Q: The target is the human UPF0696 protein C11orf68: EDGFTAEHLAAEAMAADMDPWLVFDARTTPATELDAWLAKYPPSQVTRYGDPGSPNSEPVGWIAVYGQGYSPNSGDVQGLQAAWEALQTSGRPITPGTLRQLAITHHVLSGKWLMHLAPGFKLDHAWAGIARAVVEGQLQVAKVSPRAKEGGRQVICVYTDDFTDRLGVLEADSAIRAAGIKCLLTYKPDVYTYLGIYRANRWHLCPTLYESRFQLGGSARGSRVLDRANNVELT

The starting design is a 103-residue minibinder: DPEELKDLLRKLLELIVRAAERALRAIKEGNPDEAKWLISEAESIASSLIELLDDEEIKRRAERALELLKEALRAIEAGDPKKAEEILREVIEEVRRLIEELK

Modelled complex:
Amino acid sequence: EDGFTAEHLAAEAMAADMDPWLVFDARTTPATELDAWLAKYPPSQVTRYGDPGSPNSEPVGWIAVYGQGYSPNSGDVQGLQAAWEALQTSGRPITPGTLRQLAITHHVLSGKWLMHLAPGFKLDHAWAGIARAVVEGQLQVAKVSPRAKEGGRQVICVYTDDFTDRLGVLEADSAIRAAGIKCLLTYKPDVYTYLGIYRANRWHLCPTLYESRFQLGGSARGSRVLDRANNVELT
Amino acid sequence: DPEELKDLLRKLLELIVRAAERALRAIKEGNPDEAKWLISEAESIASSLIELLDDEEIKRRAERALELLKEALRAIEAGDPKKAEEILREVIEEVRRLIEELK
Repeated sequence: EDGFTAEHLAAEAMAADMDPWLVFDARTTPATELDAWLAKYPPSQVTRYGDPGSPNSEPVGWIAVYGQGYSPNSGDVQGLQAAWEALQTSGRPITPGTLRQLAITHHVLSGKWLMHLAPGFKLDHAWAGIARAVVEGQLQVAKVSPRAKEGGRQVICVYTDDFTDRLGVLEADSAIRAAGIKCLLTYKPDVYTYLGIYRANRWHLCPTLYESRFQLGGSARGSRVLDRANNVELT
Repeated sequence: DPEELKDLLRKLLELIVRAAERALRAIKEGNPDEAKWLISEAESIASSLIELLDDEEIKRRAERALELLKEALRAIEAGDPKKAEEILREVIEEVRRLIEELK
């Protein structure tokens, strides 16, 4: 009856992945051009489908910045998905450790810090800070969603290359805070995304591995980070 | 709901066409990495579509389109963009016929 809502959302996500992206690629573009690019394409003004009056005339799926060290490697996603299907029919327990091992075995190790902001100055300012951190080498890759026609919050994704490298994930959090970002951050390994595991799932898995909360004056990092899987503060 | 399924199937077929058309443009613009990405996305969509199909003839045709996408990817990897273009045009034509049959 209404069992296709998730499939429609997946189709919209696929469309965004396949539509053109607006990319600043530090590997091929001088850093001195970044501020002009940011001024031309603020995420609160870049529209999903090229609305009249926006800086883009064609659909834009994502706005992205690639750092000097960006090396795309999504790992063995196809093998991961096949192993996941086999595991579900095997009768073996499915736990966070199970997902971690699948990700390691298939080299699907990337993950991302997420922040959700309403369109406007706060979003554009946060994105600019993140983009500069990527170009300066403190972060590797980030993307931000364009403005939807009906509005609503947009998302900034800041990627890390290995969610099992806790230090690297925390260093990315610190770099985000150093860019002046004070909102709640949540961290989701890409393995959960590739397997379609969301907050409401039948295995009671928590796809949010970490939460980061801004903290004035209390931490050298500028944040308090909680490990959601083990309910342990890391900072 | 049969009408919701039909709409979903049509949407997925249209995404395959869109990805293949963009892959053709990427090949013509000398961007083989972008073309490979787009073809891989189309393969994923085709695989998902096939799992939803009941009609055996339509399913067989969708499976043929998936195999053509794999051949196009291999052609790009082999440095034969002209062959990849020919294959992608065939995919687009076949998938458009499927879209019409679902209306």

How does it sit on the target?

A: It has no reliably predicted placement. Every structure here, and every gain, loss or tie in binding, is a computed estimate rather than a measurement. Each step alters the template, meaning the best binder so far.

Q: Take Glu43→Arg in helix 2, where no contacts can yet be assigned. Which binds more strongly, variant or template?

A: The variant is predicted to be far stronger and becomes the template. Arg43 lies against target Gln81 and forms a salt bridge with Glu85. Reversing the charge probably turns repulsion into an anchor.

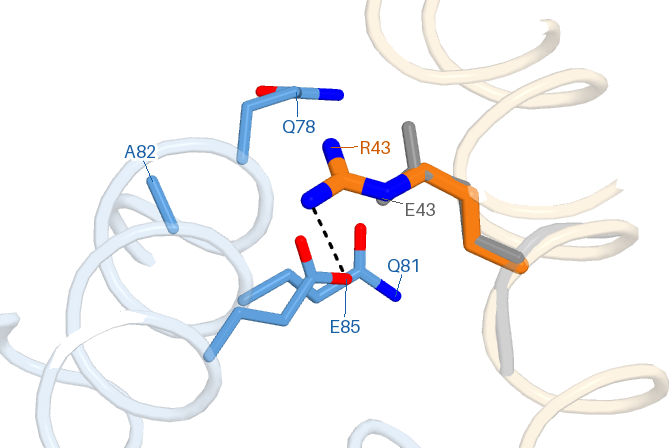
Glu43→Arg, with the old binder overlaid on the new pose, shows the old side chain gray, the new orange, and target Gln78, Gln81, Ala82 and Glu85 blue. Only one of the repeated predictions is pictured each time, with dashes for its possible hydrogen bonds; the text counts only contacts that most of the models share.

Q: Binder Ser44 touches target Tyr194 and hydrogen-bonds to the backbone of Thr193, Tyr194 and Gly196. Does Ser44→Ile leave binding unchanged?

A: No, predicted binding falls sharply, so the template stays. The variant has no dependable placement, perhaps because this interface relies on hydrogen bonds that isoleucine's side chain cannot make.

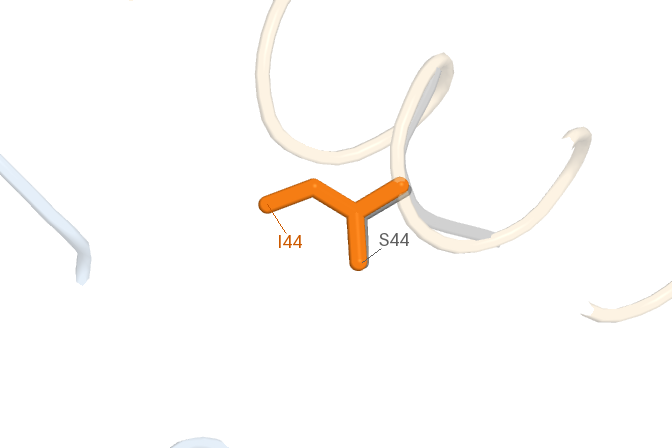
Ser44→Ile is shown with the old binder overlaid on the new pose.

Q: In helix 2, Trp37 contacts target Ser74 and Val77, Ser47 grazes target Leu195 and Gly196, and Leu52 meets target Phe4. What does Trp37→Met/Ser47→Leu/Leu52→His do to binding?

A: Predicted binding is about the same, and the template stays. Leu47 rests on target Trp84 and Leu195, His52 keeps target Phe4, and Met37 makes only glancing contacts. Gains and losses may cancel.

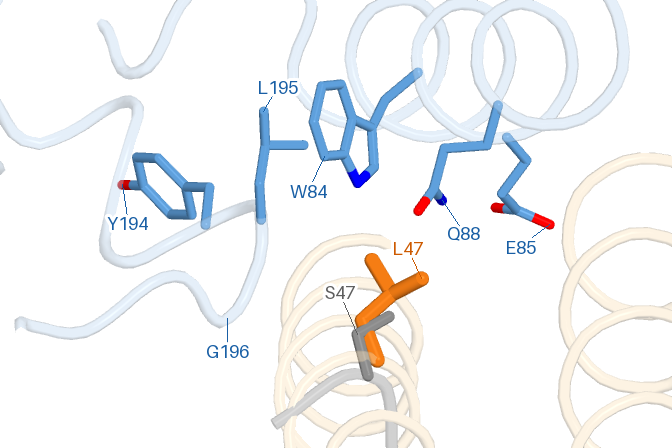
Ser47→Leu is shown with target Trp84, Glu85, Gln88, Tyr194, Leu195 and Gly196.

Q: Binder Glu41 sits near the target's like-charged Asp17, while Ser44 holds the target backbone. How does Glu41→Lys/Ser44→Ile change affinity?

A: It lowers predicted affinity and is dropped. Lys41 forms a salt bridge with target Asp17 and Ile44 meets target Met14 and Tyr194, but that apparently cannot repay the serine's lost hydrogen bonds.

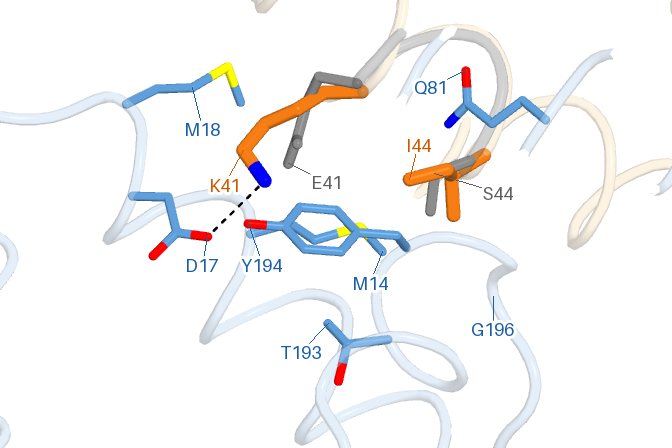
Glu41→Lys/Ser44→Ile is shown with target Met14, Asp17, Met18, Gln81, Thr193, Tyr194 and Gly196.

Q: How does Glu41→Lys alone, beside target Asp17, rank against the template?

A: They look equivalent in the prediction, so the template stays. The salt bridge forms, but binder Leu15 loses target Met14 and Met18, possibly offsetting it. This points to Ile44 as the previous step's liability.

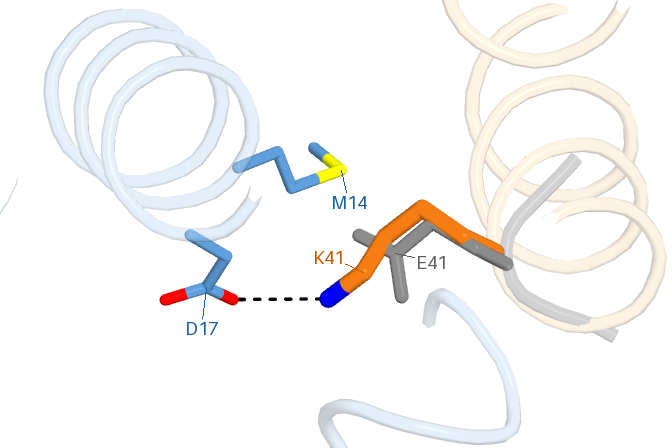
Glu41→Lys is shown with target Met14 and Asp17.

Q: Binder Glu41 still faces target Asp17, Ser47 skims target Leu195 and Gly196, and Leu52 touches target Phe4. Is binding unchanged by Glu41→Lys/Ser47→Tyr/Leu52→Met?

A: No, predicted binding rises, and all three enter the template. Tyr47 lies against target Gln81, Trp84, Glu85 and Leu195, hydrogen-bonding to Glu85 and the Gln81 backbone. Lys41 pairs with target Asp17, and Met52 meets target Glu7. The ring plausibly fills space that serine leaves empty, though its contribution is not isolated.

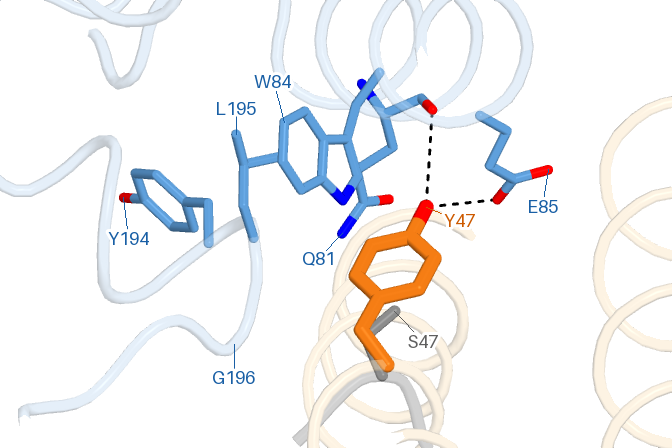
Ser47→Tyr is shown with target Gln81, Trp84, Glu85, Tyr194, Leu195 and Gly196.

Q: In helix 1, Leu8 contacts target Phe4, Glu7 and His8, while Lys11 touches target Ala11 and pairs with Glu12. In helix 2, Ser40 hydrogen-bonds to target Gln78 and Gln81. What follows from Leu8→Gly/Lys11→Asp/Ser40→Glu?

A: Modelled binding becomes far weaker, so the template stays. Gly8 loses steady contact, Asp11 only brushes target His8, and Glu40 meets target Val77 but loses the Gln78 bond. Lost packing, a more flexible helix and extra negative charge near an acidic surface could all contribute.

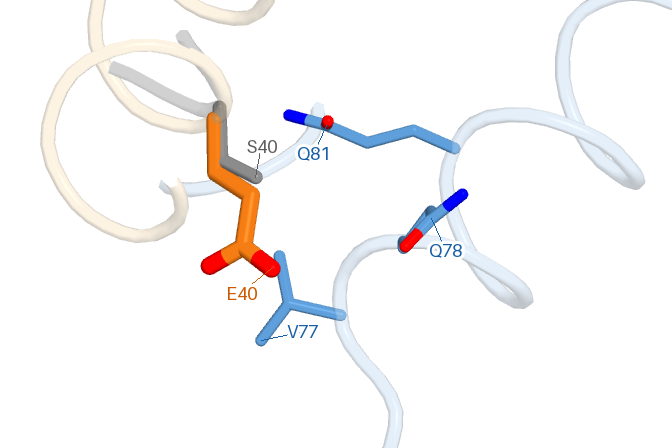
Ser40→Glu is shown with target Val77, Gln78 and Gln81.

Q: Binder Leu8 and Tyr47 retain their contacts, and Leu73 in helix 3 touches target Gln78. How does Leu8→Val/Tyr47→Phe/Leu73→Ser affect affinity?

A: Computed affinity hardly moves, and none is kept. Val8 touches only target His8, Ser73 hydrogen-bonds to target Gln78, and Phe47 preserves the ring's packing without its hydrogen bonds. The ring may therefore matter more than the hydroxyl.

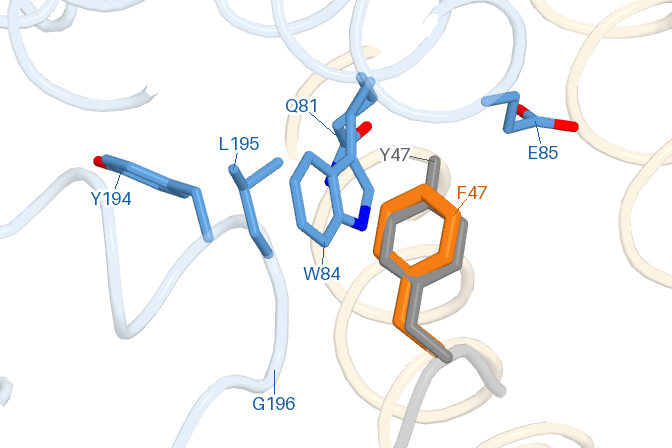
Tyr47→Phe is shown with target Gln81, Trp84, Glu85, Tyr194, Leu195 and Gly196.

Q: Binder Leu5 touches target Phe4. Along helix 2, Ser40 bonds to target Gln78 and Gln81, Ser44 touches target Tyr194, and Ser48 meets target Gly196 and Tyr198. Which binds more strongly, Leu5→Val/Ser40→Ile/Ser44→Ile/Ser48→Ile or the template?

A: The variant is predicted stronger and becomes the template. Val5 contacts target Asp2 and Phe4, Ile40 target Gln78, Ile44 target Met14 and Tyr194, and Ile48 target Glu7, Gly196 and Tyr198. Spaced a turn apart, the isoleucines probably form a continuous hydrophobic strip. Ile44 may be acceptable now because of those neighbours, or because Ser44 in the outgoing template already lacks its bond to target Thr193. No single substitution can take the credit.

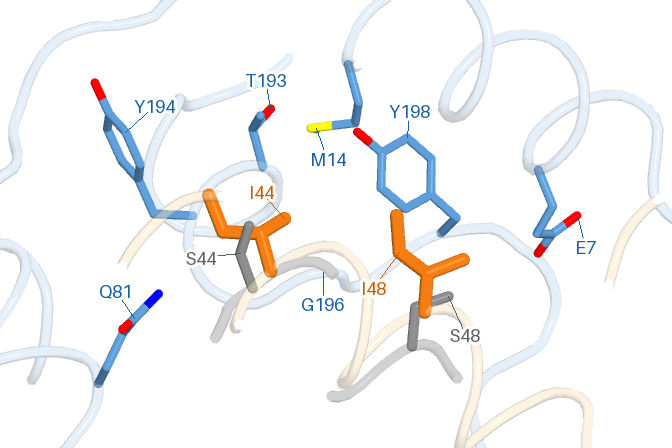
Ser44→Ile/Ser48→Ile is shown with target Glu7, Met14, Gln81, Thr193, Tyr194, Gly196 and Tyr198.

Q: Binder Val5 touches target Asp2 and Phe4, while Ala78 in helix 3 and Leu102 in helix 4 make no lasting contact. Does Val5→Leu/Ala78→Glu/Leu102→Glu leave binding unchanged?

A: Yes, essentially, in the prediction, and the template stays. Leu5 keeps target Phe4, and neither glutamate engages the target, which probably explains the tie.

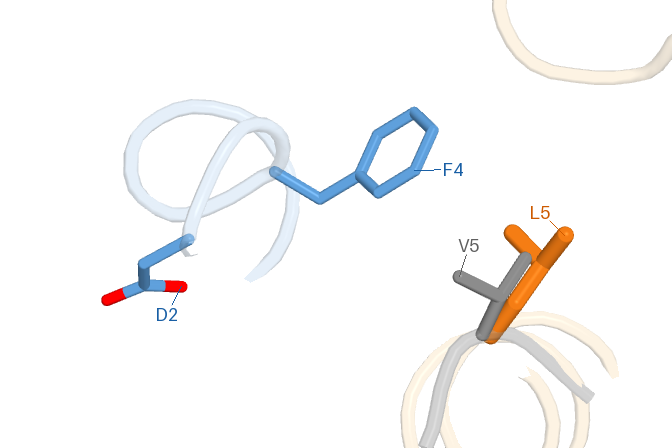
Val5→Leu is shown with target Asp2 and Phe4.

Q: Binder Met52 rests on target Phe4 and Glu7. What consequence does Met52→Leu have?

A: Next to none is predicted, so Met52 stays. Leucine reaches the same residues, suggesting that either hydrophobic side chain serves.

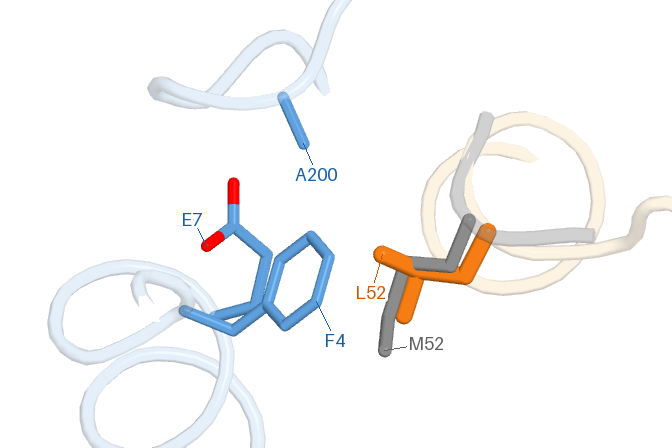
Met52→Leu is shown with target Phe4, Glu7 and Ala200.

Q: With binder Val5 and Met52 beside target Phe4, and Leu73 on target Gln78, how does Val5→Leu/Met52→Leu/Leu73→Lys change affinity?

A: Expected affinity is much the same, and the template stands. Both leucines touch target Phe4 and Lys73 lies against target Gln78, so the packing seems largely preserved.

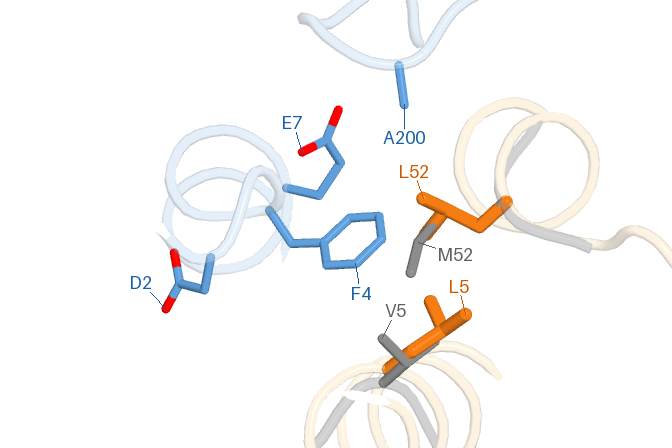
Val5→Leu/Met52→Leu is shown with target Asp2, Phe4, Glu7 and Ala200.

Q: Binder Val5 meets target Asp2 and Phe4, and Leu66 in helix 3 just reaches target Glu85. How does Val5→Leu/Leu66→Met rank against the template?

A: The template is predicted to bind more strongly and stays. Leu5 keeps target Phe4 and Met66 still only grazes target Glu85, while binder Arg18 loses its salt bridge to target Asp19. Leu5 is tolerated in other combinations, which casts suspicion on Met66, but the local contacts do not explain the decline.

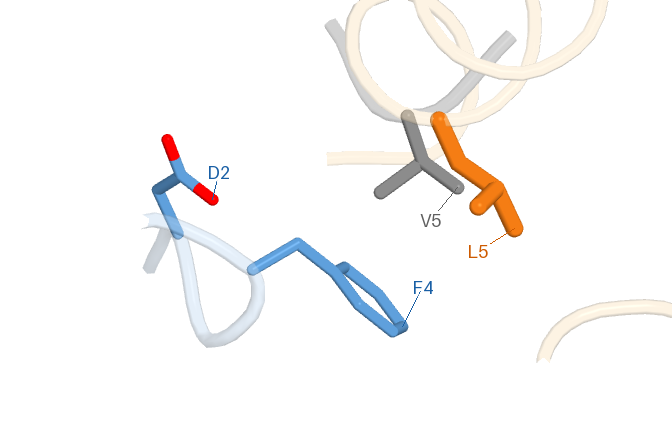
Val5→Leu is shown beside target Asp2 and Phe4.

Q: In helix 1, Leu12 touches target Ala11, and Arg18 meets target Met18 and pairs with Asp19. In helix 2, Glu51 contacts target Asn201 and Trp203 and pairs with Arg202. Does Leu12→Ile/Arg18→Leu/Glu51→Tyr leave binding unchanged?

A: Yes, modelled binding is about level, and none is adopted. Ile12 skims target Ala11 and Leu18 keeps target Met18. Tyr51 hydrogen-bonds to target Trp84 and the Leu195 backbone and touches Gly196, Ile197 and Trp203, perhaps compensating for the lost salt bridges.

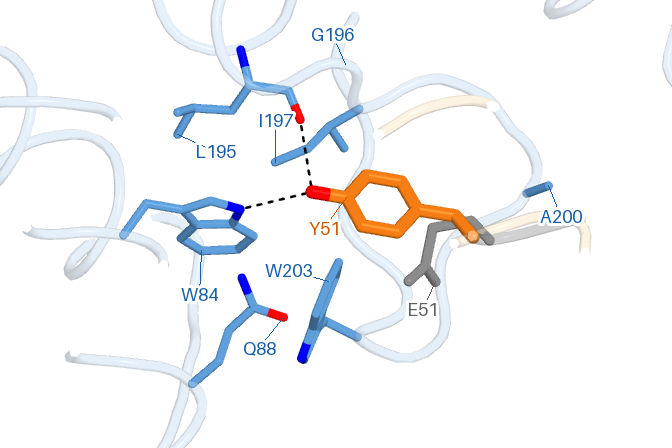
Glu51→Tyr is shown with target Trp84, Gln88, Leu195, Gly196, Ile197, Ala200 and Trp203.

Q: Which design is best overall?

A: The template from the ninth step, predicted to bind far better than the start and with a confidently modelled interface. It carries Leu5→Val/Ser40→Ile/Glu41→Lys/Glu43→Arg/Ser44→Ile/Ser47→Tyr/Ser48→Ile/Leu52→Met: DPEEVKDLLRKLLELIVRAAERALRAIKEGNPDEAKWLIIKARIIAYILIEMLDDEEIKRRAERALELLKEALRAIEAGDPKKAEEILREVIEEVRRLIEELK

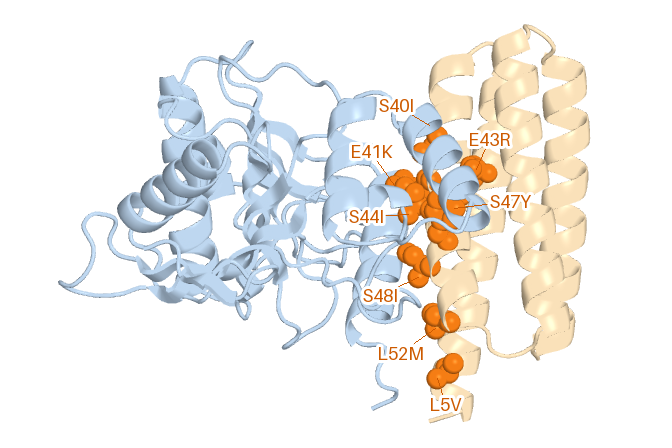
The final complex shows the target pale blue, the binder pale orange, and side chains that differ from the start as orange spheres.

Q: What does this target want from a binder?

A: The predictions favor an interface carried by helix 2. Arginine at binder position 43, facing target Glu85, has the clearest support. Combined substitutions favor an aromatic ring at 47 against target Trp84 and Leu195, and isoleucines at 40, 44 and 48 spanning target Gln78, Met14, Tyr194 and Tyr198. Lysine at 41 complements target Asp17 but gives no clear gain alone. Near target Phe4, binder position 5 accepts valine or leucine, and 52 methionine or leucine.

The predictions disfavor glutamate at 43, isoleucine at 44 without the surrounding hydrophobic changes, and Leu5 together with Met66. They also warn against stripping the side chain from binder position 8 while placing acids at 11 and 40.